Minibinder design against a Kouleothrix DUF4145 domain protein

The target, a DUF4145 domain-containing protein from Kouleothrix sp., possibly a single domain of it: MLNFKRLTTTNWLEADETSKLFGRVSPDGTFVAMTGEDWLEFILTPKLAAIVPSEVHDLFEVARGALAYGYFFYPLYTLATEQLFRVVDAAVTHKSHQCGLSRERTFNNRINALVRHGVIPQSDADKWHAIRQLRNRASHSTSQSIFTPGITMTFLEGIVADINALFSDP

The starting design, an 82-residue minibinder: MKVEDAKLKGAEDLFVEKDPKLNILRAYPRDGSQIAVIVDFKKGKVEVFDFRTGKIYEYELSEEELKNLTGEDLEELIERVQ

A model of the two together, with the target as the first chain:
Amino acid sequence: MLNFKRLTTTNWLEADETSKLFGRVSPDGTFVAMTGEDWLEFILTPKLAAIVPSEVHDLFEVARGALAYGYFFYPLYTLATEQLFRVVDAAVTHKSHQCGLSRERTFNNRINALVRHGVIPQSDADKWHAIRQLRNRASHSTSQSIFTPGITMTFLEGIVADINALFSDP
Amino acid sequence: MKVEDAKLKGAEDLFVEKDPKLNILRAYPRDGSQIAVIVDFKKGKVEVFDFRTGKIYEYELSEEELKNLTGEDLEELIERVQ
């Protein structure tokens, strides 16, 4: 069972105790918890390229906000992950429409069409489909804790790179 | 064995999360590699998730391997999928 912070007027700006479990290890093996400031710096580092449509940028900022405040309320990491999936879906939808491939209605079919038409290299097809597998994995196991700060940060970095690549070619 | 007791010497190149309620260790490369390692100390099961492909590699660790788990062991698991 996940330990959910119960928000009060006195604790809402305090780090979530579960967020303090995430950090790094000093050379002697001593755990050093990530600070809110360090966490914010990490989540602000990935940038969507300016050529990416404004709708995708807007959805992305919402996800980044949820990630930032997950430090104070750990359940937000799950919501941030769901928002990141919406970001990826919006990016793929926009690119499909730009390419005249609007007949496809599902994420998977849009990826397949973009691959068939050479917009997404065949060698990249697996990583685009992996986005759905990440969500599917979390729903089929006791690993509800998969959507942790580390997993979500890794997913953020990956989708920023993928989305930027998607829009980098005409 | 309890995840709180894992010393993790040699893990300075990893981000880690120790979840005592689930008895799970999670580790992530600090260099941004798209891999996560999840060690379930209750089941002795390891999952290595490769975000680049969506593949999950599963391994089992003995009680002795869990007891002596190090940062080097975690990094070796990461290297196997790269």

The site had two parts. In the starting model, the binder's first strand paired with the target's backbone at Leu21 and Gly23, placing binder Phe15 against target Phe22, Arg24, Met34, Phe42 and Met153. Alongside, binder Tyr28, Phe49 and Phe51 covered a largely helical target surface that included Leu134, Gly150, Ile151 and Thr154.

All structures were modeled, so every effect on binding is a prediction rather than a measurement. A script chose the mutations, and each candidate was built from and compared with the parent, the best design up to that point. Mutations always refer to the binder.

1. Leu14Phe/Phe15Tyr/Arg30Ala increased predicted affinity and became the parent. On the first strand, Phe14 gained a backbone hydrogen bond to target Arg24, while Tyr15 kept most of the old aromatic packing. The loop mutation Arg30Ala removed a positive charge near that same target arginine, and binder Gly10 formed a backbone bond with target Pro27. Less repulsion and better backbone pairing were both plausible causes, but the three mutations were not separated.

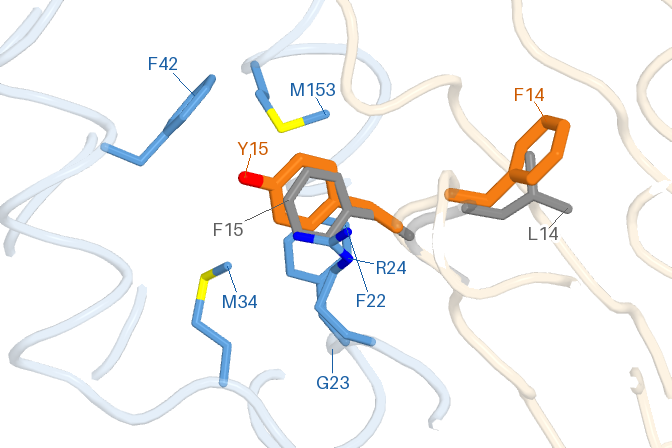
Phe15Tyr and Leu14Phe with target Phe22, Gly23, Arg24, Met34, Phe42 and Met153; old side chains are gray, new ones orange and target residues blue. Each close-up shows one of several predicted models, with close polar atoms joined by dashes; only those that persist from model to model count as bonds in the text.

2. With Glu12Tyr/Gln34Lys, predicted affinity decreased sharply. In the loop before the first strand, Tyr12 made the same contacts as the glutamate, with target Arg24 and Pro27. Lys34, in another loop, lost the glutamine's packing and hydrogen bond to the backbone of target Thr154. That loss may have contributed, as may the disappearance of the bond between binder Gly10 and target Pro27.

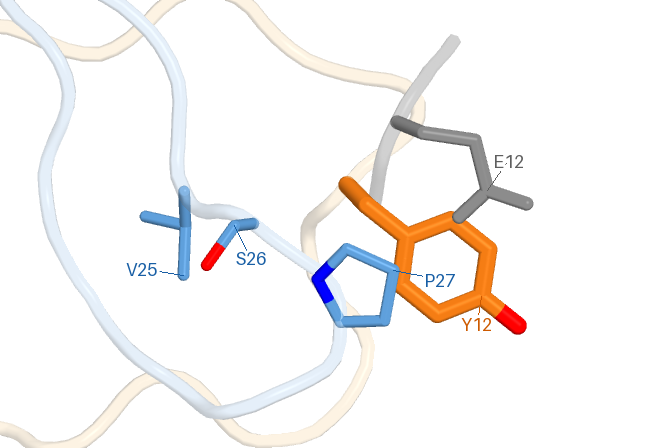
Glu12Tyr beside target Val25, Ser26 and Pro27.

3. Glu12Gln/Phe51Leu decreased predicted affinity. Gln12 preserved the existing contacts, though not the negative charge. The loop residue Phe51 had spanned target Leu134, Ile151 and Thr154, whereas leucine packed only against Thr154. A smaller side chain probably covered this hydrophobic patch less well.

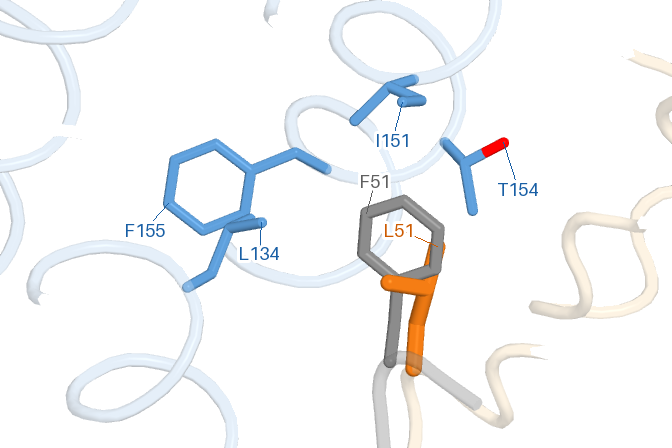
Phe51Leu with target Leu134, Ile151, Thr154 and Phe155.

4. Ala30Val/Gln34Asp/Gly54Pro produced a large decrease in predicted affinity. Val30 added packing against target Arg24, and Pro54 against target Ala130 and Gln133. However, the shorter Asp34 gave up the hydrogen bond to target Thr154, and binder Phe14 lost its backbone bond to target Arg24. Proline, which cannot donate a backbone hydrogen bond, may also have strained the binder's fifth strand.

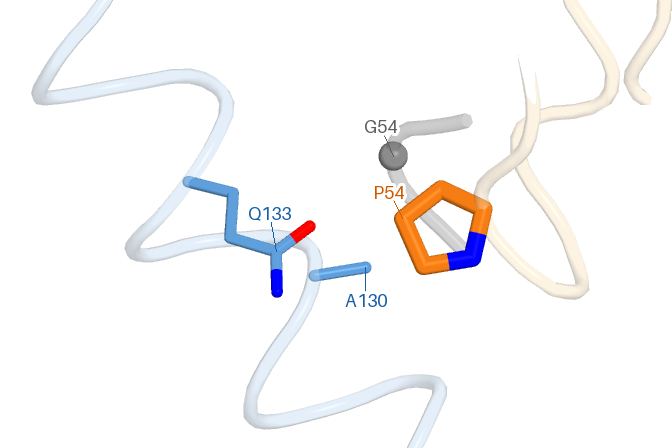
Gly54Pro beside target Ala130 and Gln133.

5. For Lys9Trp/Glu17Lys, predicted affinity decreased steeply, and the binder could not be placed on the target with confidence. Lys9 had only grazed the target's Pro27–Gly29 loop, but Glu17, on the first strand, had packed against target Leu21 and Phe22 and hydrogen-bonded to target Tyr74. Reversing the charge at such an engaged position seemed the likelier cause, although there were no reliable new contacts to examine.

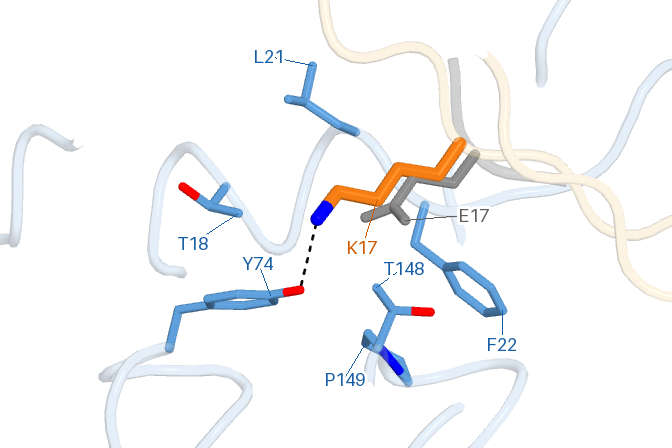
Glu17Lys with target Thr18, Leu21, Phe22, Tyr74, Thr148 and Pro149.

6. Tyr15Lys/Gln34Glu lowered predicted affinity. Lys15 reached target Phe22 and Phe42 but lost the ring's packing on target Arg24, Met34 and Met153, and the backbone bonds from binder residues 12 and 14 to Arg24 disappeared. A flexible cation was probably a poor fit between methionines and an arginine. Glu34 touched target Gly158 but no longer bonded to the Thr154 backbone, consistent with a carboxylate's lack of a donor group.

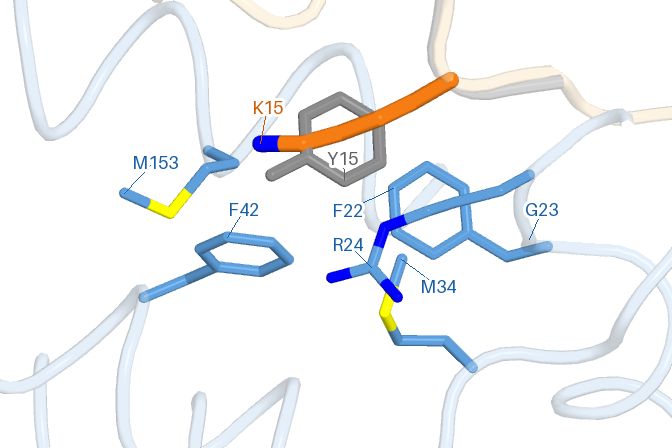
Tyr15Lys among target Phe22, Gly23, Arg24, Met34, Phe42 and Met153.

7. Predicted affinity decreased with Lys7Arg/Asp13Ala. Both loop positions were peripheral: Arg7 lost the lysine's faint contact with target Asp28 and Gly29, and Ala13, like the aspartate, only brushed target Arg24. Removing an acid near that arginine may have mattered, but the direct contacts explained little.

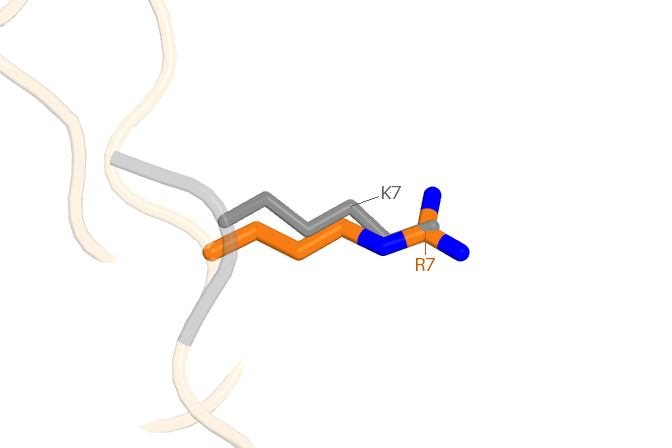
Lys7Arg, with no target residue close enough to be drawn.

8. Glu17Asn/Lys21Gln/Gly32Tyr decreased predicted affinity substantially. Asn17 lost the hydrogen bond to target Tyr74 and most contact with target Leu21 and Phe22, suggesting that it was too short or lacked the necessary charge. Gln21 stayed at the fringe, near the target's N-terminus. Tyr32 added packing on target Phe42 and Met153, but binder Tyr28 lost its own contact with Met153, and binder Gln34 lost its bond to target Thr154.

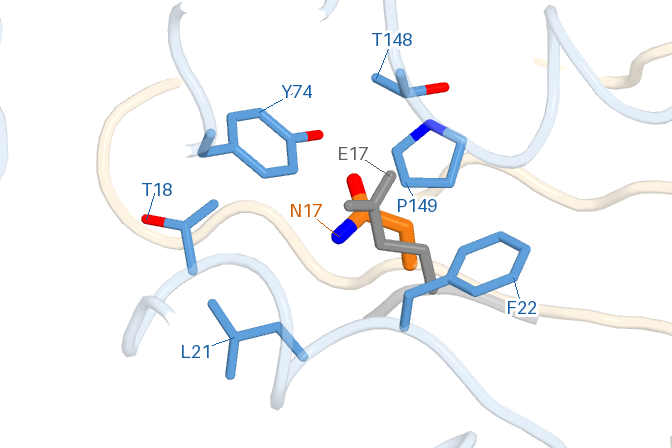
Glu17Asn with target Thr18, Leu21, Phe22, Tyr74, Thr148 and Pro149.

9. Tyr15Asp/Phe51Leu led to a steep decrease in predicted affinity. Asp15 formed a salt bridge with target Arg24, but it surrendered the packing on target Met34 and Met153, and the neighboring backbone bonds to Arg24 were lost, as with Lys15. Leu51 again missed target Ile151. Trading an aromatic ring for either charge thus appeared unfavorable at position 15, even with an ion pair available.

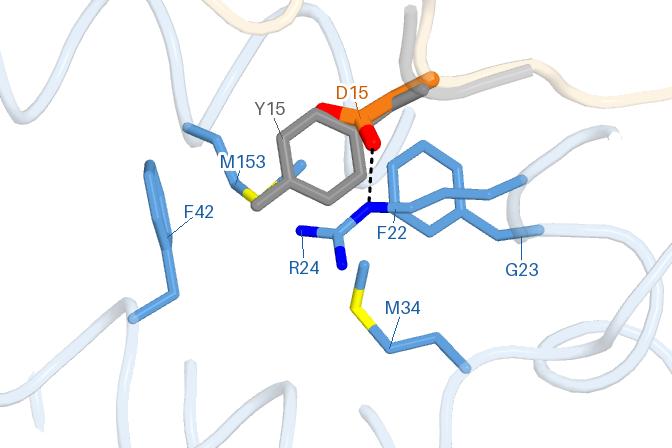
Tyr15Asp among target Phe22, Gly23, Arg24, Met34, Phe42 and Met153.

10. Under Glu12Asp/Phe51Asn/Ile56Ala, predicted affinity decreased. Asp12 kept the glutamate's contacts and added target Ser26. The small, polar Asn51 made only faint contact with the patch around target Leu134 and Thr154, and Ala56, on the fifth strand, lost the isoleucine's packing against target Arg137. Reduced hydrophobic coverage of the helical surface was a reasonable explanation.

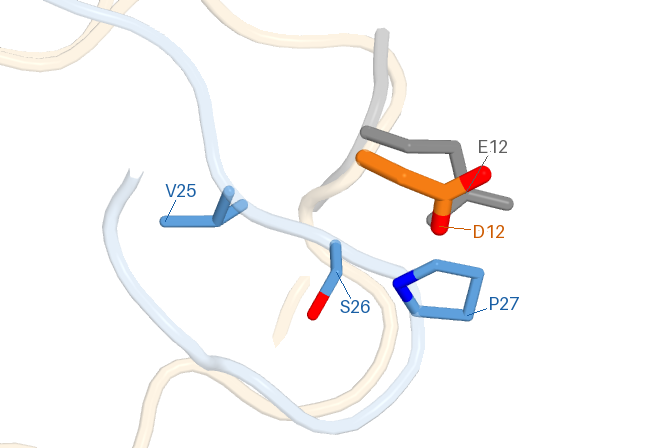
Glu12Asp beside target Val25, Ser26 and Pro27.

11. Phe14Leu/Glu17Arg caused a large decrease in predicted affinity and left no dependable model of the complex. Position 14 had been bonded through its backbone to target Arg24, and leucine there had been compatible with the starting complex. Suspicion therefore fell on Arg17, which, like Lys17, put a positive charge where an acid had met target Tyr74.

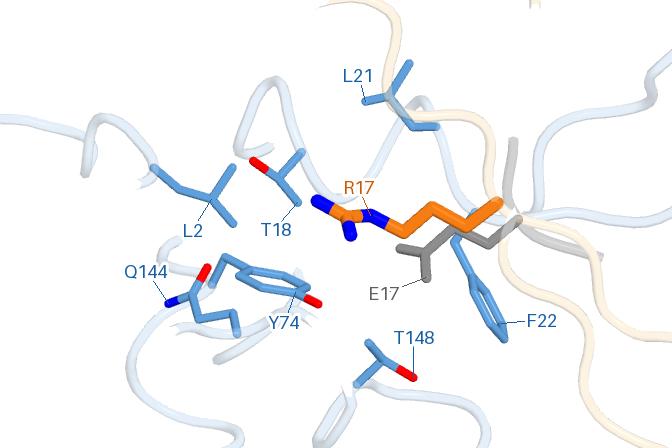
Glu17Arg with target Leu2, Thr18, Leu21, Phe22, Tyr74, Gln144 and Thr148.

12. With Ala11Thr/Arg52Gly came a marked decrease in predicted affinity. Thr11, like the alanine, scarcely reached target Val25. Gly52 lost the arginine's backbone hydrogen bond with target Lys127, and farther away the bond between binder Gly10 and target Pro27 also went. Glycine may have loosened the loop carrying binder Phe51, but the local changes did not clearly account for so large an effect.

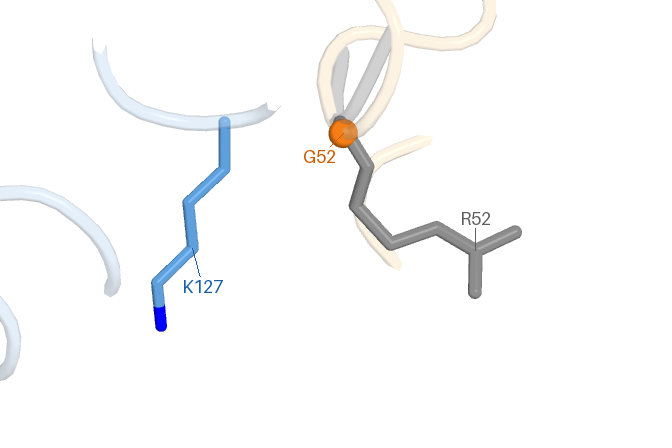
Arg52Gly beside target Lys127.

13. Tyr28Phe/Glu60Pro increased predicted affinity, making this candidate the new parent. On the second strand, Phe28 kept the packing on target Gly150, Ile151 and Met153 while giving up the hydroxyl's bond to target Thr148. Binder Glu17 now bonded to Thr148 and to the backbone of target Gly150, so removing the hydroxyl may have freed this polar site for the carboxylate. Neither residue at position 60 made steady target contact, though an indirect effect of the proline remained possible.

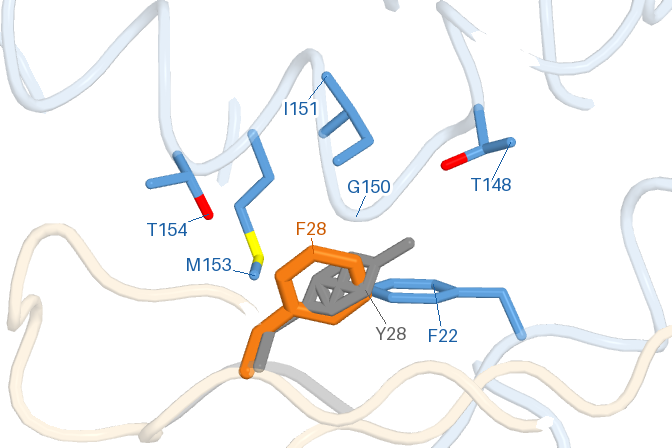
Tyr28Phe with target Phe22, Thr148, Gly150, Ile151, Met153 and Thr154.

14. Gly10Ser/Gln34Asp decreased predicted affinity. Ser10 maintained the loop's backbone bond with target Pro27, while Asp34 again failed to bond to the backbone of target Thr154. Together with the lysine and glutamate variants, this suggested that glutamine's length and neutral amide suited position 34.

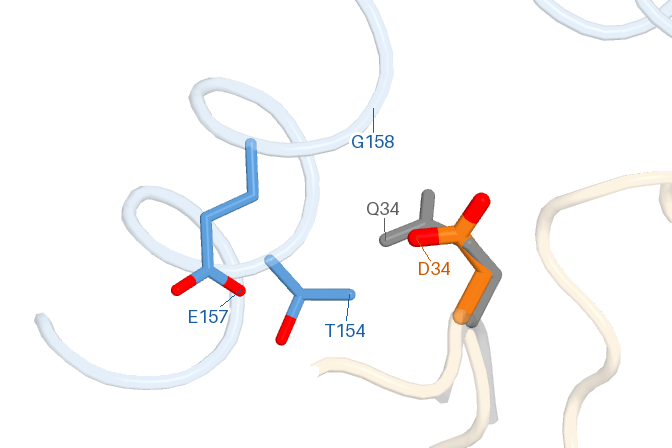
Gln34Asp near target Thr154, Glu157 and Gly158.

15. Predicted affinity also decreased for Phe49Lys/Ile56Glu. In this parent, the two hydrophobic strand residues lay lightly against target Arg137, and neither charged replacement held a steady contact. Binder Phe51 shifted from target Thr154 toward Leu134, and binder Arg52 lost its bond with target Lys127. The original pair may have helped seat the loop between their strands.

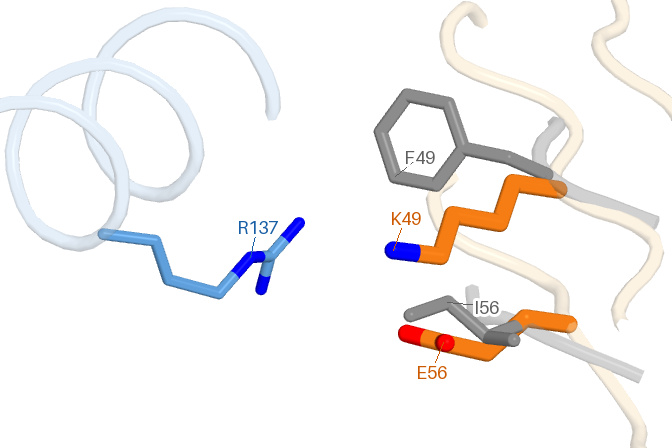
Phe49Lys and Ile56Glu near target Arg137.

16. Glu12Lys/Glu17Asn sharply decreased predicted affinity. Lys12 retained the contacts with target Arg24 and Pro27, although it brought a like charge toward the arginine. Asn17 bonded to the backbone of target Leu21, losing the glutamate's packing on target Phe22 and its bonds to target Thr148 and Gly150. The shorter, neutral side chain apparently could not bridge the two parts of the site.

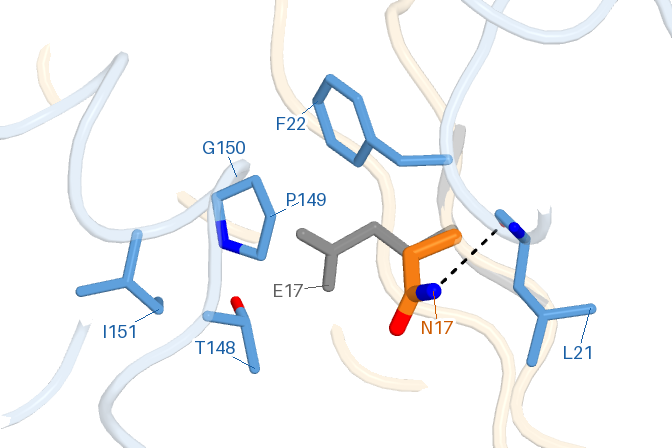
Glu17Asn with target Leu21, Phe22, Thr148, Pro149, Gly150 and Ile151.

17. Glu12Asp/Arg52Val gave a decrease in predicted affinity. Asp12 again added contact with target Ser26, and Val52 kept the backbone bond with target Lys127 while also packing against it. The only contact lost was the bond from binder Gln34 to target Thr154, so the mutated residues' own contacts did not explain the result.

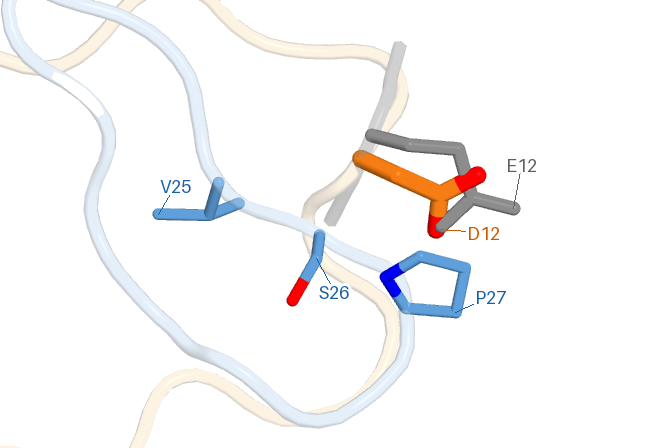
Glu12Asp with target Val25, Ser26 and Pro27.

18. With Ala36Met/Arg52Gln, predicted affinity increased, and both mutations were kept. On the third strand, methionine packed against target Ile151, which alanine had hardly reached. Gln52 lost the backbone bond with target Lys127, indicating that this bond was dispensable, and removed a positive charge near that lysine. Binder Glu17 also gained packing on target Thr148 and Pro149. Better hydrophobic filling or less repulsion could have been responsible.

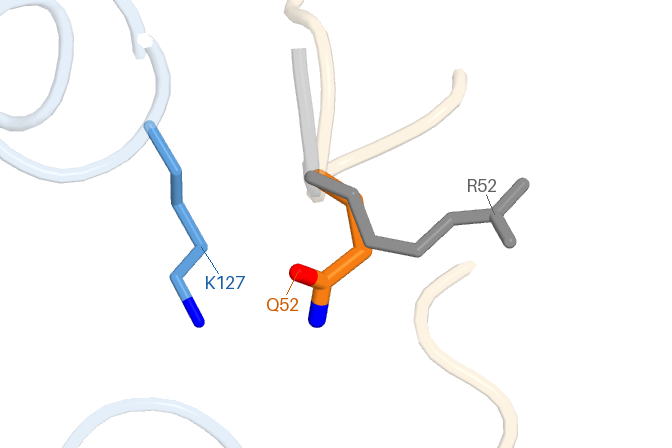
Arg52Gln beside target Lys127.

Candidate 18 was the best design overall, with a confidently modeled interface and a large increase in predicted affinity over the start. It carried Leu14Phe/Phe15Tyr/Tyr28Phe/Arg30Ala/Ala36Met/Arg52Gln/Glu60Pro.

Its sequence: MKVEDAKLKGAEDFYVEKDPKLNILRAFPADGSQIMVIVDFKKGKVEVFDFQTGKIYEYPLSEEELKNLTGEDLEELIERVQ

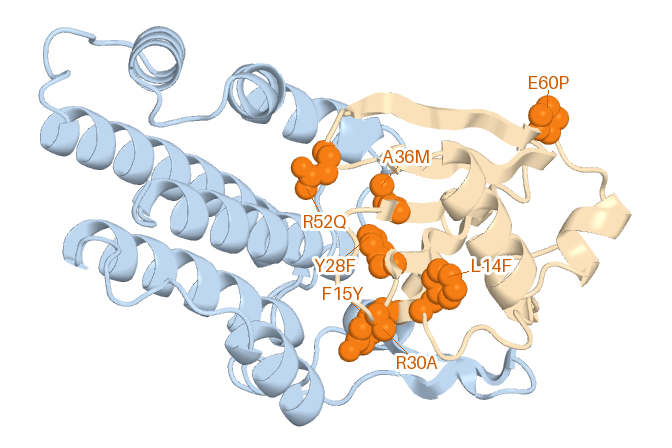
The whole final complex, with the target pale blue, the binder pale orange and the side chains that differ from the start as orange spheres.

No mutation was tested alone, so the preferences at single positions were inferences. The predictions favored a binder whose first strand and preceding loop paired with the target backbone at Leu21, Gly23, Arg24 and Pro27. Along that strand, they favored an aromatic ring at position 15, against target Phe22, Arg24, Met34 and Phe42, and glutamate at 17, reaching target Thr148 and Gly150. Every candidate that replaced Glu17 showed a large predicted decrease.

On the helical surface, the predictions favored phenylalanines at binder positions 28 and 51 and methionine at 36, all gathered around target Ile151. They also favored glutamine at 34 for the backbone of target Thr154, and hydrophobic residues at 49 and 56 beside target Arg137, Ala138 and His140.

The changes to avoid, on this modeled evidence, were a charge at binder positions 15, 34, 49 or 56, a basic or shortened residue at 17, a smaller side chain at 51, and possibly glycine at 52 or proline at 54. The predictions also leaned toward neutral residues at 30 and 52, away from positive charge near target Arg24 and Lys127.